# Design review: a minibinder for a HEPN AbiU2-like protein

The target is a HEPN AbiU2-like domain-containing protein from Nitrospirota.

Target sequence: MTQAAPPVDYLGLGRQLAGLLGASLEGASADAMKELARAYDPSANEARISAEVFIFHKYLIVQACVGAFPESHVERVIGGLFAALNEKATGLQFSQERQDAMEQMWQMRAKQFDAPFTKDREHFLDEAADPTYWKQSITRFCQNVCEVEQPPDIWAGGKGPSHEASQCVTAAIDRLVSAMREMNRLHFSHLA

Starting binder sequence: MSDEEFLEELLELLELYEESKGTKKSIYYRFRIYYLIGYYYFSRYRRSDFSEDEVYNIFAEFIF

The two are predicted to dock like this:
């Protein structure tokens, strides 16, 4: 038999991931961030909240892809996501300067979300050991949304905004991972 | 970020990348290296003329 497996449609998978990213802006995580930002500043900038939610969920999707998709494919799946987002920017006729500005902020934020992980190298190497691993990245995300310089003994007060935000973001992570595991099953289980 | 801070962080990530070869973690470290290089490049060369608020508005146009 000379049948070959069909080629993987990395851009098609990327478009599905872009769809999940777009949906995150309408979900409970986005609503929680709006409530959090407004608790700190009733006049909080809607564009900031939306941009920061978009960027953080893009980061979450990239990180979750590494866990969800086969090692031999995952980089190309992530490349498909970036290509799908570039298609949208091109379709909106964004100038190169505007595209570069978005890219600059994306890279600055992605580094910020990774910074606690870099400085806590041993926790990184023990994937199951530290339940607070995501909380440091979630805290930075919340700081960005709220424009707070001093993160907060308000987290130590029990039911503070970061606790509710972390629950909503954790639920969003679970939904993203579940969706990606289904994508993996549908597209890659026969290739393993 | 300073040139020294960049080199220190880059060398640490490259070591982690080499230790992780043959596992999925290597892909994670490769993206962390890409983000670090991108951040250093933009911070050093100050490429964007837009304020942070202007970039938020650009994202809002992209999103909606």
């Amino acid at each position: 038999m000379t049948q070959a497996a069909p080629p993987v449609d990395y851009l098609g998978l990327g478009r599905q991931l872009a769809g999940l990213l777009g949906a995150s802006l309408e979900g409970a995580s986005a609503d929680a961030m709006k409530e959090l930002a407004r608790a700190y500043d009733p006049s909080a900038n809607e564009a900031r909240i939306s941009a920061e939610v978009f960027i953080f969920h893009k980061y979450l999707i990239v990180q979750a892809c590494v866990g969800a998709f086969p090692e031999s494919h995952v980089e190309r799946v992530i490349g498909g996501l970036f290509a799908a987002l570039n298609e949208k920017a091109t379709g909106l006729q964004f100038s190169q300067e505007r595209q570069d500005a978005m890219e600059q902020m994306w890279q600055m934020r992605a580094k910020q979300f990774d910074a606690p992980f870099t400085k806590d190298r041993e926790h990184f190497l023990d994937e199951a050991a530290d339940p607070t691993y995501w909380k440091q990245s979630i805290t930075r995300f919340c700081q960005n949304v709220c424009e707070v310089e001093q993160p907060p003994d308000i987290w130590a007060g029990g039911k503070g905004p970061s606790h509710e935000a972390s629950q909503c973001v954790t639920a969003a992570i679970d939904r993203l991972v579940s969706a990606m595991r289904e994508m993996n099953r549908l597209h890659f289980s026969h290739l393993a | 970020m300073s040139d020294e801070e960049f080199l220190e962080e880059l060398l640490e990530l490259l070591e982690l990348y080499e230790e992780s070869k043959g596992t999925k973690k290597s892909i994670y470290y490769r993206f962390r290296i890409y983000y670090l290089i991108g951040y250093y490049y933009f911070s050093r060369y100050r490429r964007s003329d837009f304020s942070e608020d202007e970039v938020y508005n650009i994202f809002a146009e992209f999103i909606f």

All complexes here are modelled, and the binding outcomes drawn from them are predictions, not measurements.

## Helix 3 beside target R109

Round 1 makes the substitution E52D, which ranks level with the starting design, the initial reference. In binder helix 3, E52 rests against target M105 and forms a salt bridge with target R109. The shorter aspartate keeps the M105 contact but loses the bridge, suggesting that this charge pair is dispensable. E52 stays.

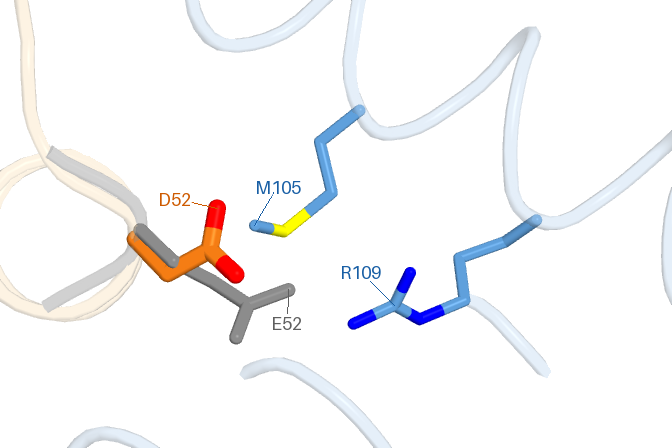
E52D is shown with target M105 and R109, with the old side chain in gray, the new one in orange and target residues in blue. These views use one predicted model apiece and draw its polar contacts as dashes; the text follows the consensus of the predictions, so the two can differ.

## Helix 1 and the loop that follows it

Round 2 tries T23K, and the ranking does not move. This binder loop position only grazes target E71, whether it holds threonine or lysine. The added positive charge could in principle pair with the glutamate, but no salt bridge appears, and T23 is kept.

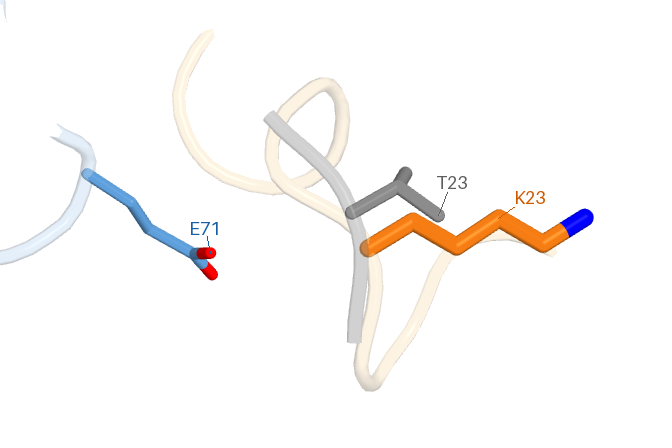
T23K is shown beside target E71.

G22N, in round 3, also ties with the reference and is set aside. The loop glycine has a marginal contact with target E71, while asparagine finds no consistent partner. Far along the binder, the I63 backbone gains a hydrogen bond to target K88, with no evident benefit.

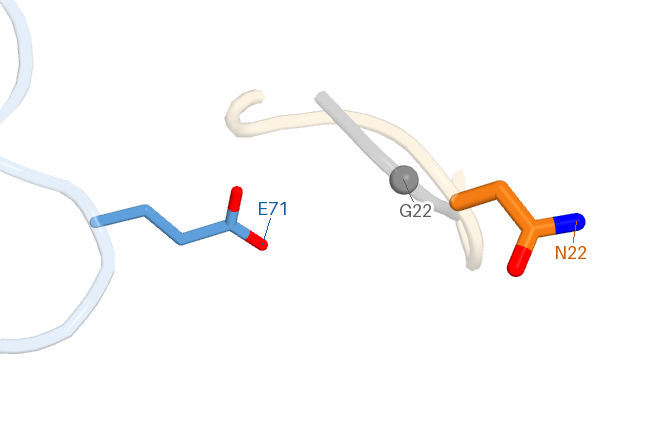
G22N is shown with target E71.

In round 4, L16F ranks about the same as the reference. Leucine and phenylalanine at this helix 1 position both lie against target R121. The aromatic ring reaches no additional partner, and leucine remains.

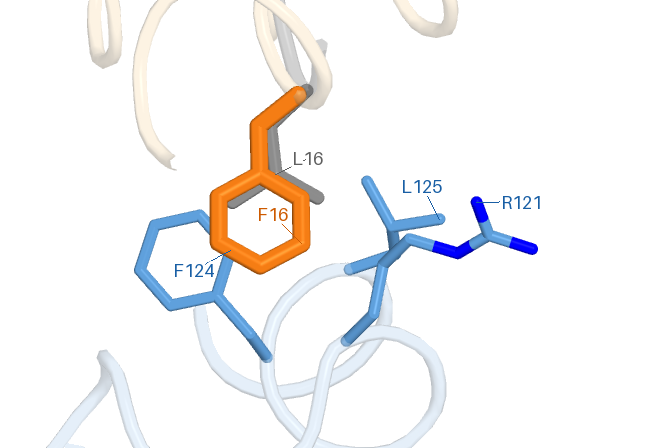
L16F is shown with target R121, F124 and L125.

## Helix 3 and the C-terminal tail

Round 5 introduces F64Q, with no real change in rank. The binder's terminal phenylalanine leans on target S50, whereas glutamine makes no lasting contact. The ring therefore seems to contribute little, although the reference retains it.

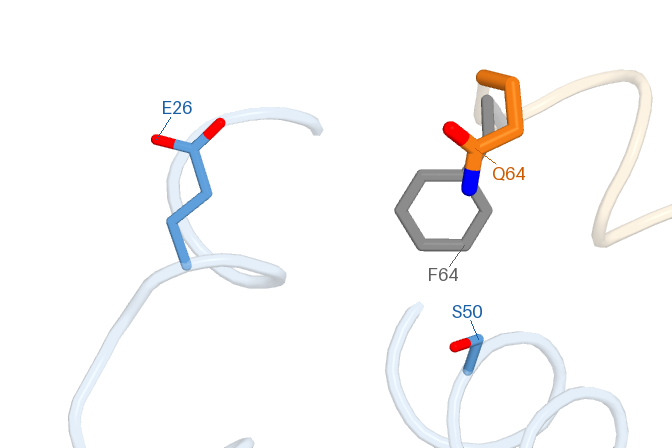
F64Q is shown near target E26 and S50.

Round 6 places F64S at the same position and likewise ranks alongside the reference. The small serine gives up target S50 and only brushes target K88. Neither polar replacement is carried forward, but together they suggest that the tail does not need a hydrophobic side chain.

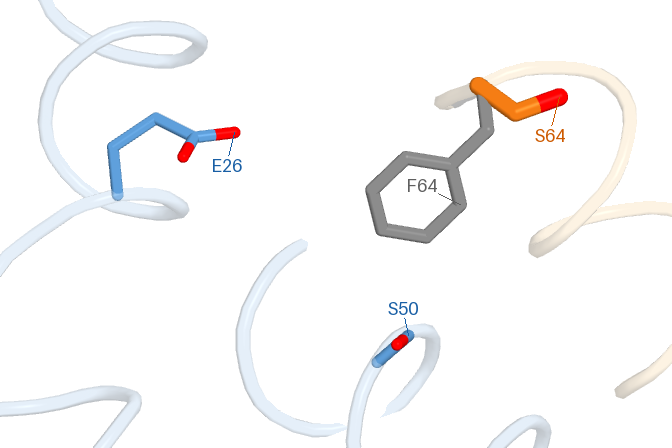
F64S is shown near target E26 and S50.

With V55D in round 7, the design ranks lower. Binder V55, in helix 3, sits against target A101 and M105, and aspartate keeps only M105. Other contacts disappear as well: binder K24 with target E71, binder L36 with target K111, and binder E52 with target M105. The likely cost is placing a carboxylate against a nonpolar patch, where it sheds water without gaining a charged partner. Valine stays.

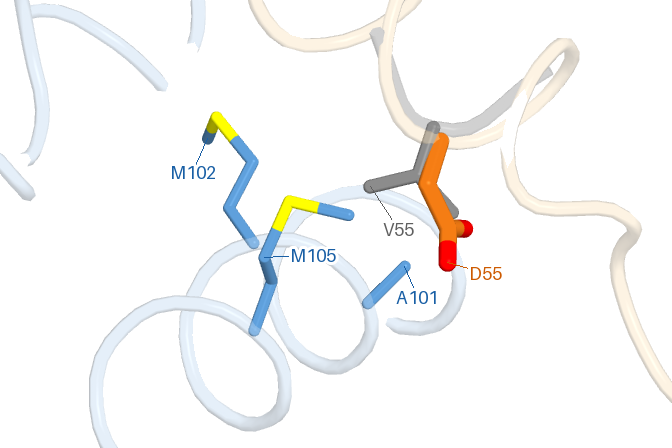
V55D is shown with target A101, M102 and M105.

A60F leaves the ranking essentially unchanged in round 8. The helix 3 alanine touches target A47, and phenylalanine extends to target E46 and S50 too. Binder Y28 gains a contact with target V66, but binder F64 loses target S50. The larger residue may partly be trading one surface contact for another, and it is not adopted.

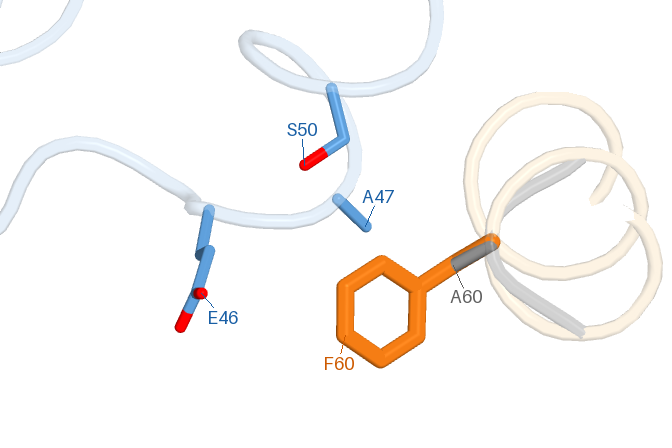
A60F is shown against target E46, A47 and S50.

## Helix 2 and its charged neighbours

Round 9 tests I27R, which ranks higher than the reference. Near the start of binder helix 2, isoleucine lies against target E71 and V74. Arginine instead forms a salt bridge with E71, contacts target V66, and hydrogen bonds to the backbone of target V66 and F69. Its guanidinium group plausibly suits a site that offers both a carboxylate and backbone carbonyls, neither of which isoleucine can satisfy.

The neighbours adjust too. Binder K24 loses its hydrogen bonds to those same backbone positions and its contact with target E71, so R27 appears to take over its role. Binder R30 gains a salt bridge with target E71, while binder K25 and Y28 pick up target L125 and V66, respectively. The I27R design becomes the reference.

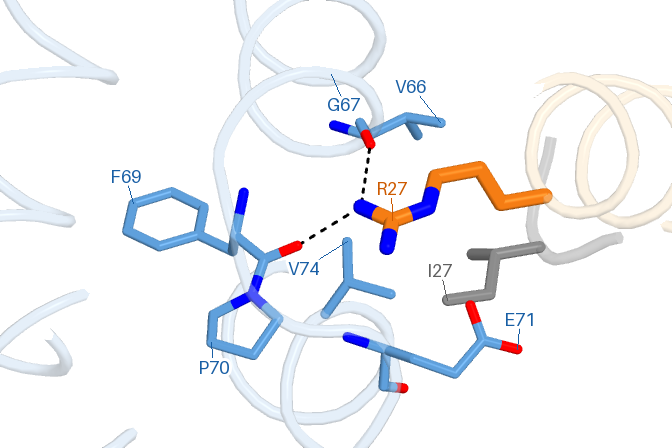
I27R is shown among target V66, G67, F69, P70, E71 and V74.

Adding R32S in round 10 gives a design that ranks higher than I27R alone. In that reference, binder R32 in helix 2 lies against target D114, forming a salt bridge with it and a hydrogen bond to its backbone. Serine hydrogen bonds to both target D114 and R121. Binder K25 and Y28 also gain contact with R121, and binder L13 with target T118, while binder F31, F42 and A60 lose target V62, D100 and A47, respectively.

One reading is that a small, neutral side chain lets target R121 settle against the binder where a bulky positive one would crowd or repel it, and that this outweighs the lost salt bridge. The reference now carries I27R and R32S.

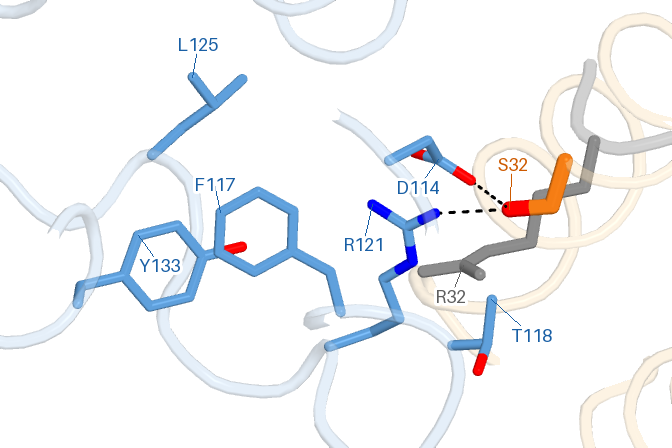
R32S is shown with target residues including D114, F117, T118 and R121.

Round 11, K25R, ranks on a par with this new reference. Binder K25, at the start of helix 2, contacts target R121 and E122 and forms a salt bridge with the latter. Arginine keeps the charge but holds no stable contact, while binder A60 regains target A47. The lysine's interactions appear optional, though K25 is retained.

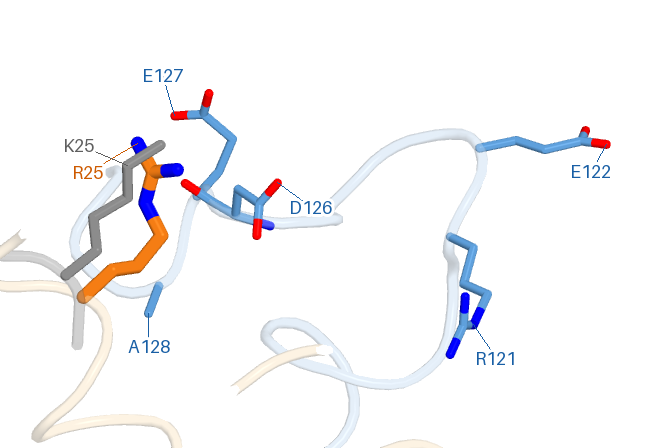
K25R is shown with target R121, E122, D126, E127 and A128.

The ranking holds steady for F42Y in round 12. At the far end of helix 2, either ring lies across target E103, Q104 and Q107. Despite these polar surroundings, the tyrosine hydroxyl gains no hydrogen bond to the target, and F42 stays.

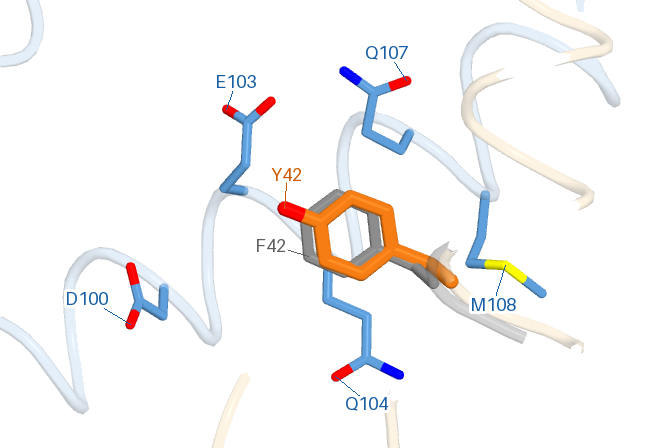
F42Y is shown with target D100, E103, Q104, Q107 and M108.

L36V, in round 13, ranks neither higher nor lower. The smaller valine preserves this helix 2 position's contact with target K111. Binder Y39 and A60 pick up target Q107 and A47, respectively, while binder K25 loses its contact and salt bridge with target E122. These shifts bring no net advantage, and leucine is kept.

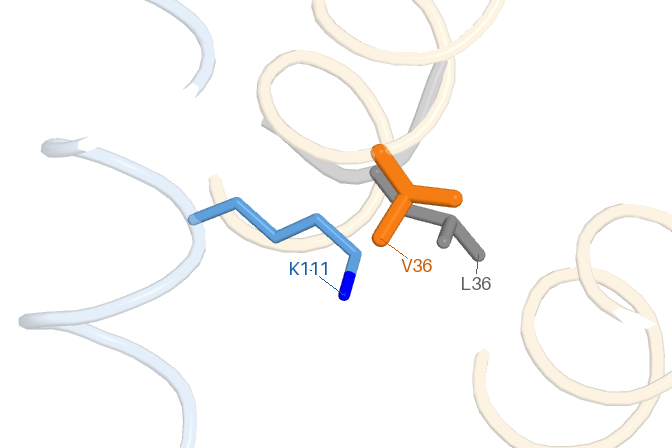
L36V is shown beside target K111.

## Around the target helix from E97 to K111

Round 14 brings F59M, which ranks about even with the reference. Binder F59 projects from helix 3 into a hydrophobic patch of target A51, F54, I55, M102 and M105. Methionine reaches all of these except M105. Meanwhile binder A60 regains target A47, and binder E61 loses its contact with target F94. A flexible nonpolar chain can apparently stand in for the ring, but F59 remains.

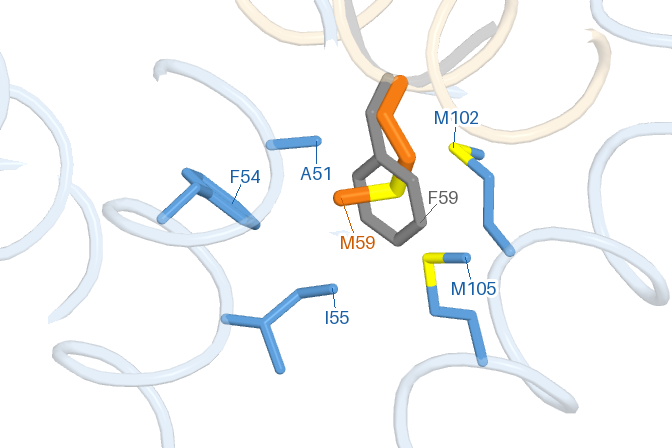
F59M is shown among target A51, F54, I55, M102 and M105.

In round 15, F42K makes no appreciable difference to the rank. The helix 2 lysine keeps target Q104 and Q107 but loses target E103, forming no salt bridge with it. Binder K25 exchanges target E122 for F124, binder Y28 loses target R121, and binder A60 regains target A47. F42 is kept, although this result and F42Y suggest that several long side chains serve equally well here.

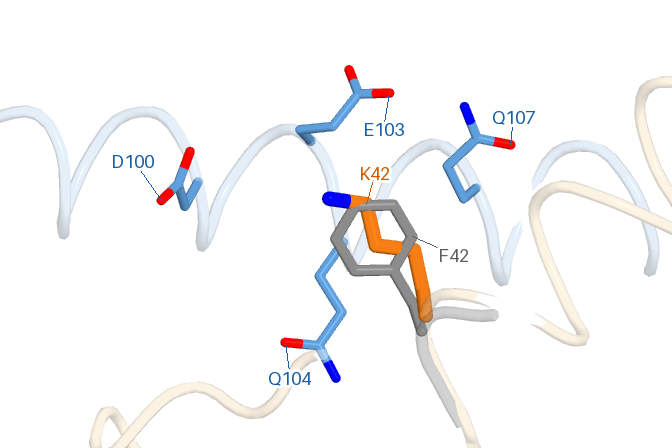
F42K is shown with target D100, E103, Q104 and Q107.

E61W matches the reference in round 16. The helix 3 glutamate touches target F94 and forms a salt bridge with target R98, and tryptophan retains only F94. Binder A60 again recovers target A47, and binder K25 loses some contact with target E122. Neither the bridge nor the extra aromatic surface seems decisive, and E61 stays.

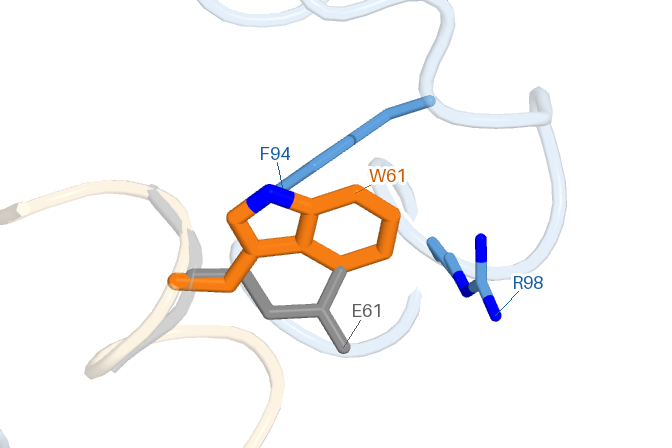
E61W is shown with target F94 and R98.

## Helix 1 beside target T118

Round 17 tries L16I, and the rank is much the same. In the current reference, binder L16 only skims target T118, as does isoleucine. Binder K25 loses its contact with target R121 and its bridge to target E122, binder S32 loses its hydrogen bond to R121, and binder A60 regains target A47. The tie suggests that the benefit of R32S does not rest on that hydrogen bond alone. L16 is retained.

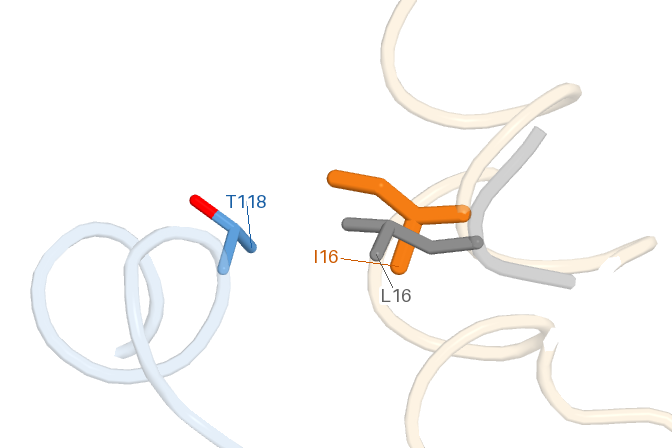
L16I is shown beside target T118.

## The whole interface

The best design is the one from round 10, carrying I27R and R32S. It ranks far higher than the starting design, and its interface is predicted with confidence.

Final binder sequence: MSDEEFLEELLELLELYEESKGTKKSRYYRFSIYYLIGYYYFSRYRRSDFSEDEVYNIFAEFIF

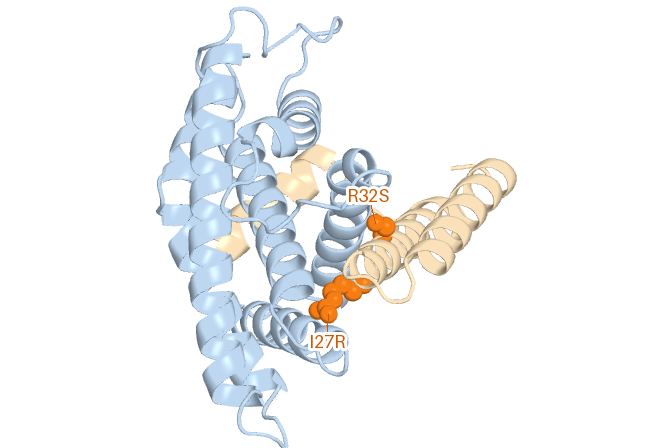
The final complex is shown with the target in pale blue, the binder in pale orange, and the side chains changed by I27R and R32S as orange spheres.

Along binder helix 2, the predictions favor polar residues fitted to their surroundings. Position 27 does better with arginine, which reaches target E71 and the backbone of target V66 and F69. Position 32 does better with a small serine than with arginine beside target D114 and R121. Around them, binder Y28, F31, Y35 and Y39 supply aromatic contacts, and binder R30 pairs with target E71 and E75, although none of these binder positions is tested by substitution.

Along helix 3, the predictions favor keeping a nonpolar face. Position 55 suits valine against target A101 and M105, and position 59 accepts a sizeable hydrophobic residue, either phenylalanine or methionine. Binder Y56, I58, F62 and I63 extend this face across target A51, F54, F94 and M102, a role inferred from modelled contacts alone.

The choices to avoid are aspartate at binder position 55 and a return to isoleucine at 27 or arginine at 32. Binder positions 16, 22, 23, 25, 36, 42, 52, 60, 61 and 64 tolerate the substitutions tried, with no clear gain in predicted binding.